Q: The target is a DUF4258 domain-containing protein, possibly one domain of a longer chain: MPRLTKHSITRLEQRCGVSKKNAPTVAKRAFKRGITHAETHGNLHRFLDTLYLSQKKGTNMRIYGNAVYVFKEDVLITVINIPKNLMEDVKELKKMKGIS
The starting binder is a nanobody, numbered, like the target, straight along its chain: QVQLVESGGGLVQAGGSLRLSCAASRSLSDFFDIGWYRQAPGKQRELVADINILGYINYADSVKGRFTIARDNAKNTAYLQMNSLKPEDTAVYYCNALPLKDLARDLWGQGTQVTVSS

Predicted structure:
Amino acid sequence: MPRLTKHSITRLEQRCGVSKKNAPTVAKRAFKRGITHAETHGNLHRFLDTLYLSQKKGTNMRIYGNAVYVFKEDVLITVINIPKNLMEDVKELKKMKGIS
Amino acid sequence: QVQLVESGGGLVQAGGSLRLSCAASRSLSDFFDIGWYRQAPGKQRELVADINILGYINYADSVKGRFTIARDNAKNTAYLQMNSLKPEDTAVYYCNALPLKDLARDLWGQGTQVTVSS
């Protein structure tokens, strides 16, 4: 079960519209059901590569909803908006994998 | 220590324009993204626009087509051009940047007031 920091709770609210009350549930869903970095292709994969390569180690990323959830071990570090022009790639990937 | 300094806020009539600047004390290439959030009285701070290191841009739906974000890497400065301003755009605008080396600790400016009168 992922843990959240005060920073990541605030970012969920600011960037994803997720209330403080719902943040633990949404983070758990992102951790368990989100699209992993390895499952992505093309420009979406390159976008995630930029985030991954900038971190030293232990970073796990999940695409869930319209954002990238960045975890280190079991802690949600932050959420990063997915550019609008990459959201079509996300939608297609969800269809291919049967994820809503 | 990295600093973000905003400028360009003020009072403007509806339909008018303002350009906000956010000068960074380090290269913009040290940030994954840089952009603007705003907070009106009694409301949550919300994303207005950001631009990332790969050149991808996000806009809030409410400002799309009216606001333009850009950056000038030579001057370490991001700009938000705000056109066709509405009273609903009245808020404190904050510059925000996400350091590549520490995605858990983003940086905030002190904020600049934008007031749009009808």
Every pose and outcome discussed here is a structure model's opinion of the interface, not a laboratory measurement. Trial 1 makes three changes: phenylalanine 32 to tyrosine in CDR1, aspartate 50 to leucine in CDR2 and aspartate 106 to alanine in CDR3. Does this variant lose or gain affinity relative to the parent sequence?

A: It is predicted to lose affinity, so the parent sequence stays as it was. The model settles on no placement for these residues before or after, so contacts cannot explain the result. One possible reason is charge: two acids are removed from a binder facing a target rich in arginine and lysine. The three changes are not separated.

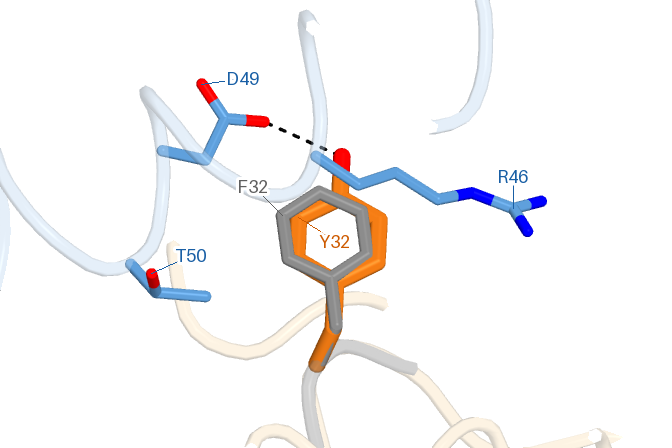
Close-up of phenylalanine 32 to tyrosine, old side chain gray, new one orange and target Arg46, Asp49 and Thr50 blue, with the old binder laid onto the new pose. The close-ups each come from a single predicted structure, whose polar contacts are dashed; the text follows the consensus of the predictions, so the two can differ.

Q: Trial 2 changes asparagine 52 to methionine, in CDR2. Is that likely to hurt the interaction with the target?

A: No, it is predicted to help, and Met52 joins the parent sequence. Asn52 had no reliable placement, while Met52 sits against target Phe47 and Pro83. An apolar side chain probably suits these two apolar neighbors better than a polar amide does.

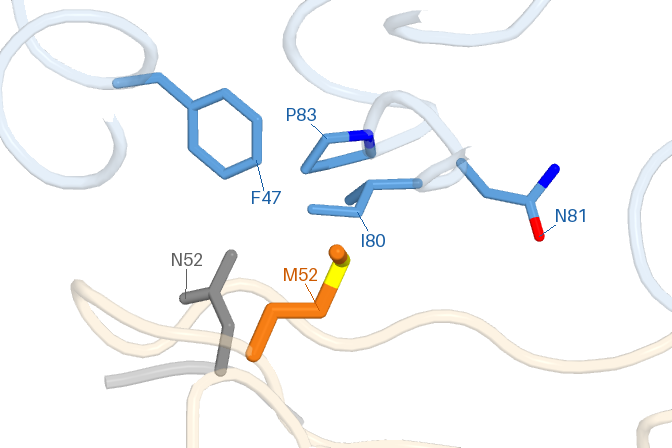
Close-up of asparagine 52 to methionine, with target Phe47, Ile80, Asn81 and Pro83.

Q: Trial 3 changes aspartate 106 to glutamate, in CDR3. Will it let the binder engage the target more strongly?

A: No, less strongly, by the prediction, and Asp106 stays. Asp106 packs against target His7 and Arg11 and forms a salt bridge with Arg11. Glu106 keeps the salt bridge and the His7 contact but loses the packing on Arg11, and the binder's Ala104 loses its backbone hydrogen bond to His7. The charge is unchanged, so the longer side chain may simply fit less well here.

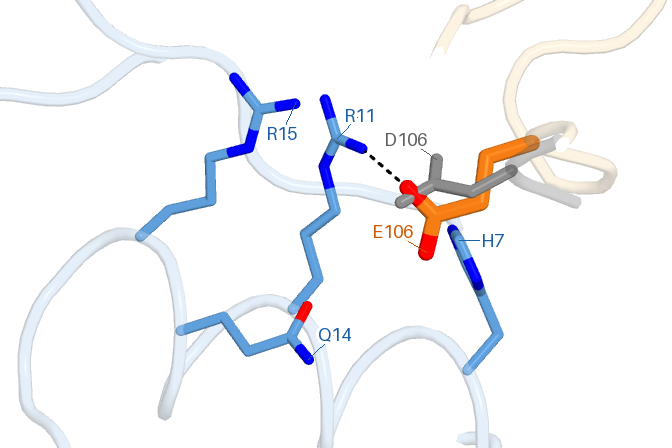
Close-up of aspartate 106 to glutamate, with target His7, Arg11, Gln14 and Arg15.

Q: Trial 4 changes alanine 104 to glutamine, in CDR3. Does it do anything to binding at all?

A: Not really; it is predicted to be neutral, and the parent sequence keeps Ala104. The backbone hydrogen bond from position 104 to target His7 survives, and Gln104 also packs on target Ile77. Elsewhere, the binder's Tyr59 gains a backbone hydrogen bond to target Lys84. The contacts don't show why these additions bring no predicted benefit.

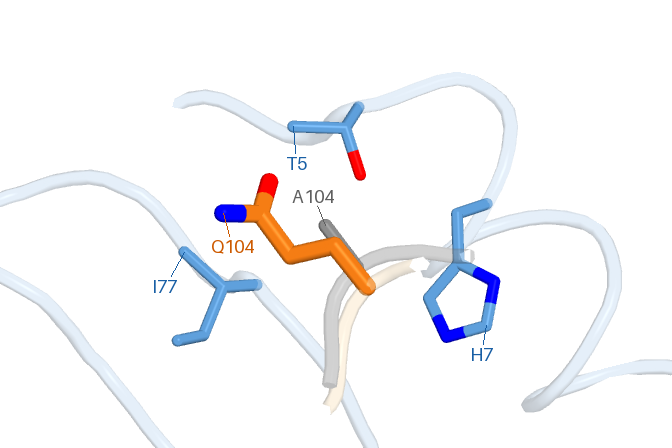
Close-up of alanine 104 to glutamine, with target Thr5, His7 and Ile77.

Q: Trial 5 changes lysine 101 to tyrosine, in CDR3. How does that change binding to the target?

A: It is expected to leave binding as is, so Lys101 stays. Neither side chain holds a steady contact with the target, which fits the flat result.

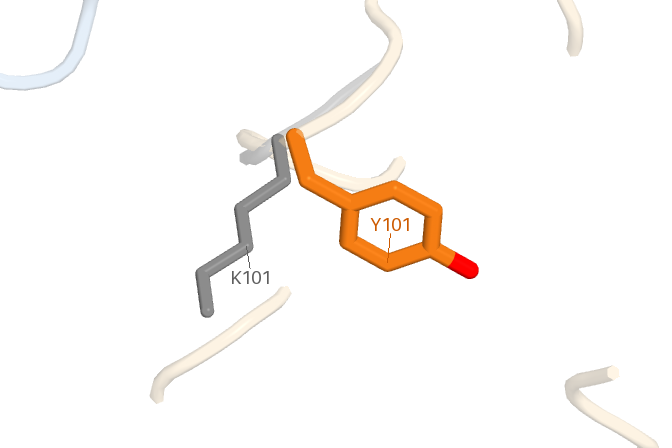
Close-up of lysine 101 to tyrosine, with no target residue close enough to be drawn.

Q: Trial 6 pairs two CDR3 changes already tried singly, alanine 104 to glutamine and aspartate 106 to glutamate. Does the pair lose or gain affinity?

A: It is predicted to lose affinity, and neither change is kept. The parent's backbone hydrogen bond to target His7 and salt bridge with target Arg11 can no longer be placed reliably. Since glutamine alone was neutral and glutamate alone was worse, the glutamate is the likelier burden.

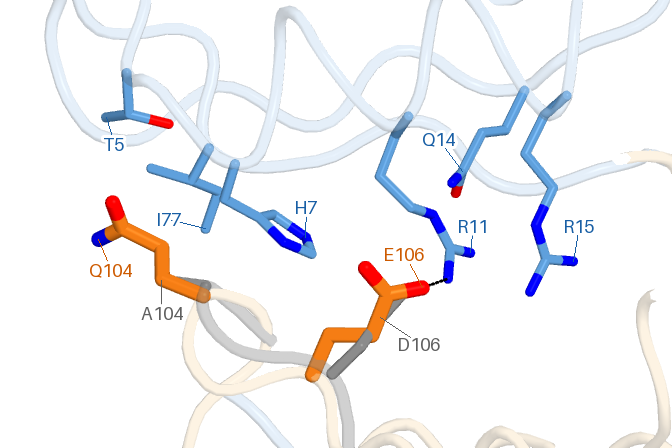
Close-up of aspartate 106 to glutamate and alanine 104 to glutamine, with target Thr5, His7, Arg11, Gln14, Arg15 and Ile77.

Q: Trial 7 changes leucine 54 to tryptophan in CDR2 and arginine 105 to serine in CDR3. Is that likely to hurt the interaction?

A: Yes, badly, according to the prediction, and the parent sequence stands. Leu54 packs on target Arg46, while Arg105 only grazes target His7. With both changed, the model finds no dependable placement for either. Tryptophan's bulk may be hard to fit where leucine sat, but the trial does not isolate it.

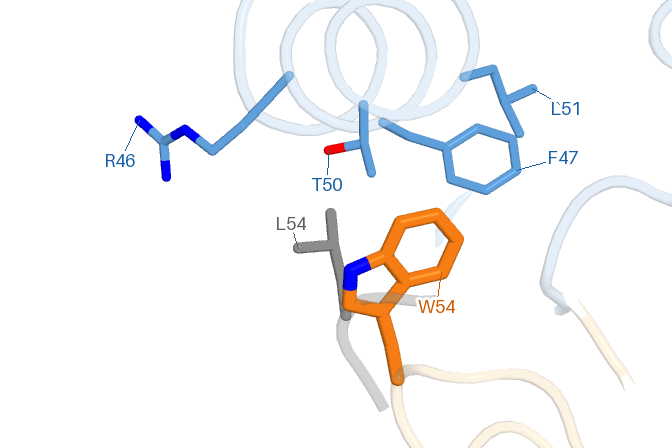
Close-up of leucine 54 to tryptophan, with target Arg46, Phe47, Thr50 and Leu51.

Q: Trial 8 changes leucine 103 to phenylalanine and arginine 105 to leucine, both in CDR3. Will the binder engage the target more strongly?

A: No, about as strongly, by the prediction, so neither change is kept. Phe103 retains leucine's backbone hydrogen bond to target His7 and its packing on Leu51, Gln55 and Thr78, and adds Ile80. Leu105, like Arg105, only grazes His7. The binder's Tyr37 and Asp50 gain hydrogen bonds to target Asn81, while its Leu100 loses packing on Ser54. One apolar side chain replacing another at position 103 may explain why so little changes.

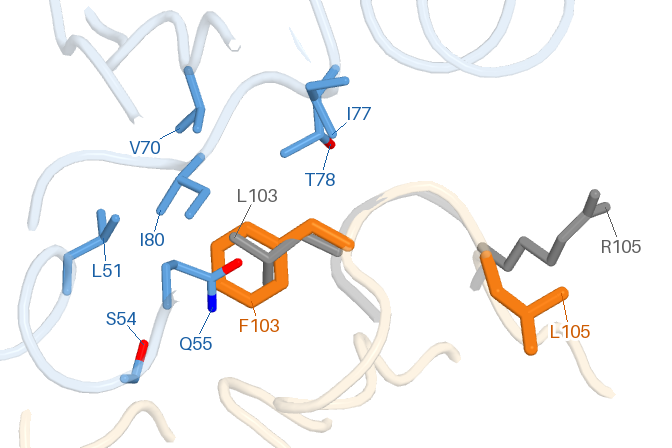
Close-up of leucine 103 to phenylalanine and arginine 105 to leucine, with target Leu51, Ser54, Gln55, Val70, Ile77, Thr78 and Ile80.

Q: Trial 9 changes phenylalanine 32 to tyrosine in CDR1, asparagine 58 to phenylalanine in CDR2 and arginine 105 to phenylalanine in CDR3. Does this do anything to binding?

A: Yes, it is predicted to weaken it, and the parent sequence is unchanged. Phe32 packs on target Phe47, Leu51 and Ile80; Tyr32 loses Leu51 but gains a hydrogen bond to the backbone of target Asn81. Phe58 gives up the hydrogen bond Asn58 made to the backbone of target Lys84, as an apolar side chain must. Phe105 loses a marginal touch on His7. Other contacts shift too, including Met52's lost packing on Phe47, so no single change can be blamed.

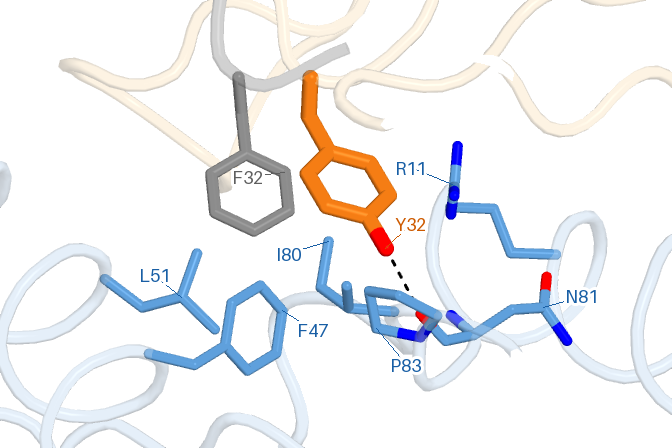
Close-up of phenylalanine 32 to tyrosine, with target Arg11, Phe47, Leu51, Ile80, Asn81 and Pro83.

Q: Trial 10 changes phenylalanine 32 to leucine, in CDR1. How does that change binding?

A: It is predicted to boost binding, and Leu32 enters the parent sequence. Leu32 gives up packing on target Phe47 but keeps Leu51 and Ile80, and the binder's Ile53 now packs on Leu51 as well. A smaller, still apolar side chain may suit this spot better than an aromatic ring.

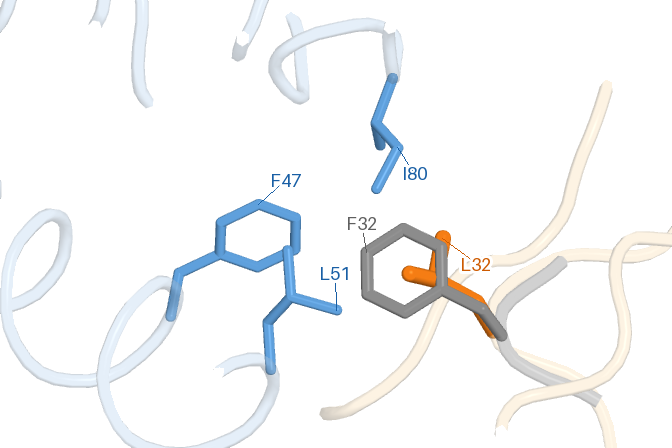
Close-up of phenylalanine 32 to leucine, with target Phe47, Leu51 and Ile80.

Q: Trial 11 changes aspartate 33 to alanine in CDR1 and alanine 104 to glutamine in CDR3. Does the variant lose or gain affinity?

A: It is predicted to gain affinity, and both changes are carried forward. Asp33 only grazes target Arg11 and Arg15, and Ala33 touches nothing steadily. Gln104 keeps the backbone hydrogen bond to target His7 and packs on His7 and Ile77. The binder's Leu103 gains packing on Leu51, while its Leu54 loses Thr50. Glutamine alone was neutral in an earlier parent, but the pair's gain cannot be assigned to either change.

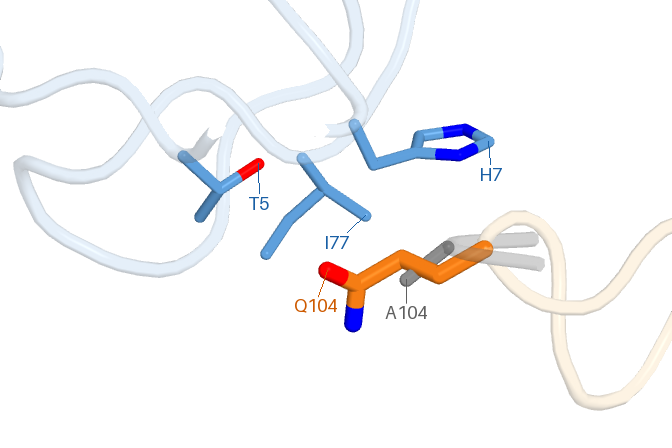
Close-up of alanine 104 to glutamine, with target Thr5, His7 and Ile77.

Q: Trial 12 returns to lysine 101 to tyrosine, in the updated parent sequence. Is it likely to hurt the interaction?

A: Yes, it likely does, by the prediction, and Lys101 stays. Lysine's faint touch on target Ser54 disappears, and Tyr101 finds no steady contact. So small a loss hardly explains the result.

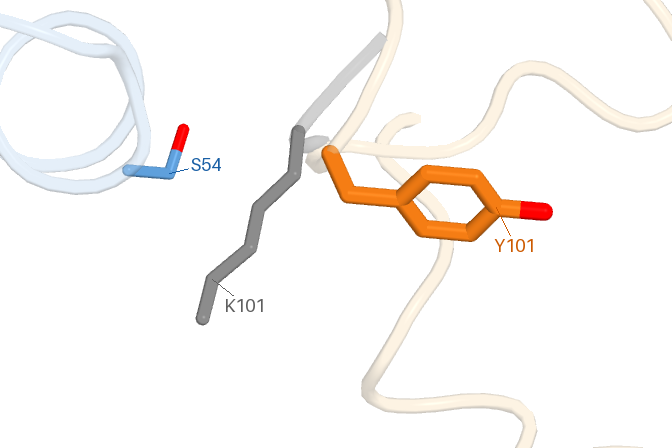
Close-up of lysine 101 to tyrosine, with target Ser54.

Q: Trial 13 makes three CDR3 changes: leucine 98 to glutamate, lysine 101 to tyrosine and aspartate 106 to glutamate. Will the binder engage the target more strongly?

A: Yes, more strongly, by the prediction, and all three are carried forward. Leu98 merely grazes target Arg15 and Ile80, whereas Glu98 forms a salt bridge with Arg15. Asp106 bridged both Arg11 and Arg15; Glu106 bridges Arg11 alone. Tyr101 lightly touches Ser54 and Gln55. An acid for each arginine is a plausible reason, though the trial does not isolate it.

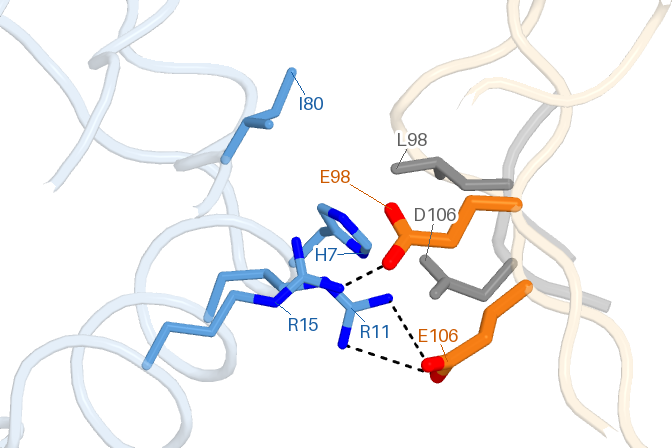
Close-up of aspartate 106 to glutamate and leucine 98 to glutamate, with target His7, Arg11, Arg15 and Ile80.

Q: Trial 14 changes alanine 33 to glutamate in CDR1, methionine 52 to aspartate in CDR2 and glutamine 104 to serine in CDR3. Does this do anything to binding?

A: Yes, it is predicted to weaken it greatly, and none is kept. Met52's packing on target Phe47 and Pro83, and Gln104's contacts with His7 and Ile77, give way to a pose the model cannot pin down. A charged aspartate is a poor match for Phe47 and Pro83, which may contribute, but the three changes are not separated.

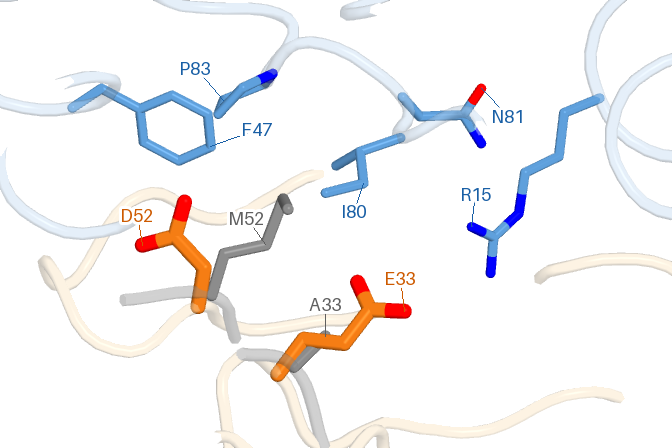
Close-up of methionine 52 to aspartate and alanine 33 to glutamate, with target Arg15, Phe47, Ile80, Asn81 and Pro83, the variant laid onto the earlier design's pose.

Q: Trial 15 changes aspartate 102 to asparagine, in CDR3. How does that change binding?

A: It is expected to leave binding as is, and Asp102 stays. Neither residue steadily touches the target, consistent with a neutral result. The binder's Lys64 does end up near target Lys84, a like-charge pairing.

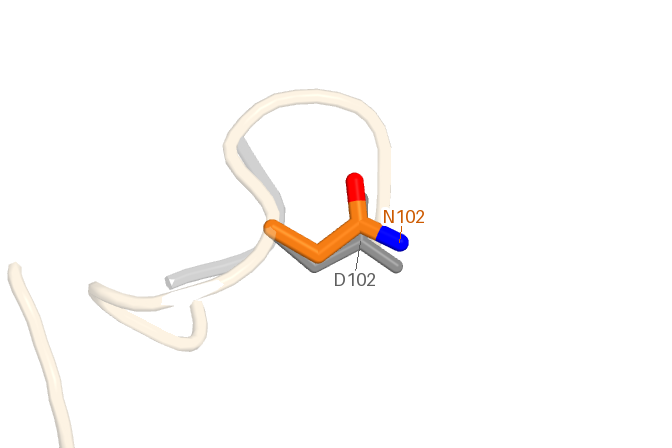
Close-up of aspartate 102 to asparagine, with no target residue close enough to be drawn.

Q: Trial 16 changes tyrosine 56 to leucine, in CDR2. Does the variant lose or gain affinity?

A: It is predicted to lose a great deal of affinity, so Tyr56 stays. Tyr56 packs on target Phe47, Pro83, Asn85 and Leu86; Leu56 keeps only Pro83. The binder's Leu54 picks up Phe47, but its Tyr59 loses the backbone hydrogen bond to Lys84. Leucine is probably too small to cover what the tyrosine ring covers.

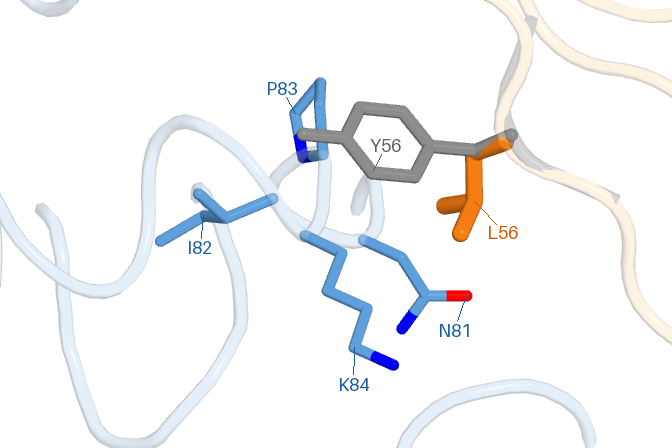
Close-up of tyrosine 56 to leucine, with target Asn81, Ile82, Pro83 and Lys84, the old binder laid onto the new pose.

Q: Trial 17 changes proline 99 to aspartate, in CDR3. Is it likely to hurt the interaction?

A: No, it is predicted to help, and Asp99 joins the parent sequence. Neither residue steadily touches the target. Nearby, the binder's Tyr101 now packs on target Ser54, while Gln104 loses its backbone hydrogen bond to His7. That mixed exchange does not clearly explain the gain.

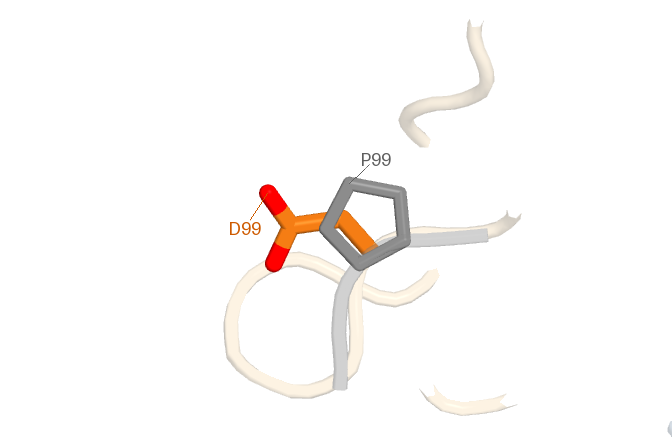
Close-up of proline 99 to aspartate, with no target residue close enough to be drawn.

Q: Trial 18 changes leucine 54 to isoleucine and tyrosine 59 to histidine, both in CDR2. Will the binder engage the target more strongly?

A: No, far less strongly, by the prediction, and both changes are dropped. Leu54 packs on target Arg46 and Phe47; Ile54 only grazes them and Thr50. His59 lacks the backbone hydrogen bond Tyr59 makes to Lys84. Both losses may matter, but the trial cannot apportion them.

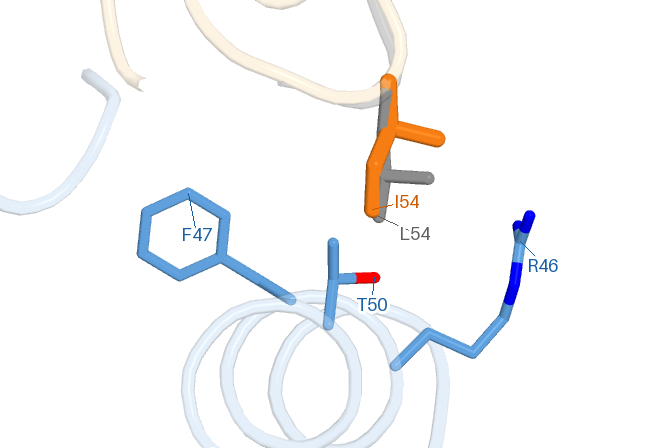
Close-up of leucine 54 to isoleucine, with target Arg46, Phe47 and Thr50.

Q: Trial 19 changes leucine 103 to histidine, in CDR3. Does it do anything to binding?

A: Yes, it is predicted to weaken it greatly, and Leu103 stays. His103 still packs on target Gln55, Thr78 and Ile80, adds Leu51 and hydrogen-bonds to Gln55, but loses Val70. The binder's Leu32 and Leu100 also gain contacts. The likely cost is placing a polar ring among apolar residues, which extra contacts do not offset.

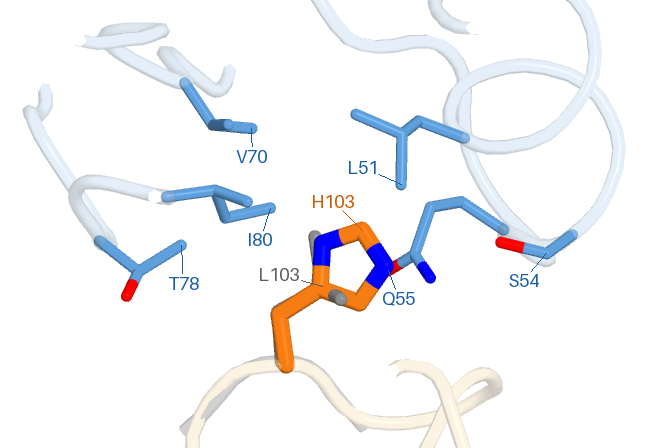
Close-up of leucine 103 to histidine, with target Leu51, Ser54, Gln55, Val70, Thr78 and Ile80.

Q: Which design is the overall best?

A: The parent sequence as it stood after trial 17, predicted to be far better than the start. It carries Leu32, Ala33, Met52, Glu98, Asp99, Tyr101, Gln104 and Glu106: QVQLVESGGGLVQAGGSLRLSCAASRSLSDFLAIGWYRQAPGKQRELVADIMILGYINYADSVKGRFTIARDNAKNTAYLQMNSLKPEDTAVYYCNAEDLYDLQRELWGQGTQVTVSS

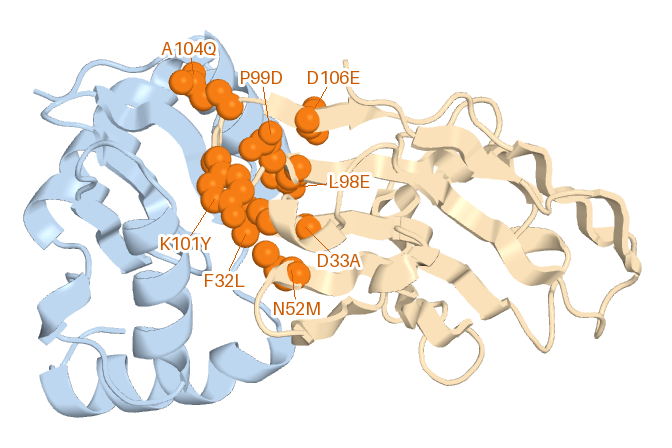
The whole final complex, target pale blue and binder pale orange, with the side chains that differ from the start as orange spheres.

Q: What does this target want from a binder?

A: The predictions favor an apolar CDR2 surface against target Phe47 and Pro83. Methionine at 52 beats asparagine, and tyrosine at 56 clearly beats leucine. Leucine at 54 looks worth keeping, since tryptophan and isoleucine both came with large losses, though each alongside another change. At 32, leucine is favored over phenylalanine; tyrosine appeared only in losing combinations. At 103, facing Val70, Thr78 and Ile80, leucine suits, phenylalanine seems tolerable and histidine is to be avoided.

At the target's arginines, the final design places glutamate 98 by Arg15 and glutamate 106 by Arg11. Glutamate 106 was worse in earlier parents, so its value seems to depend on its surroundings. Around Lys84, Asn58 and Tyr59 supply hydrogen bonds and Asp61 a salt bridge. Changes at 58 and 59 came with losses, but never alone.

Gln104 reaches Thr5, His7 and Ile77, yet was neutral by itself. Tyrosine 101 was neutral, then worse, and was kept only as part of a trio. Alanine 33 and aspartate 99 came in with predicted gains that their contacts do not explain, so they are weaker guides for another design.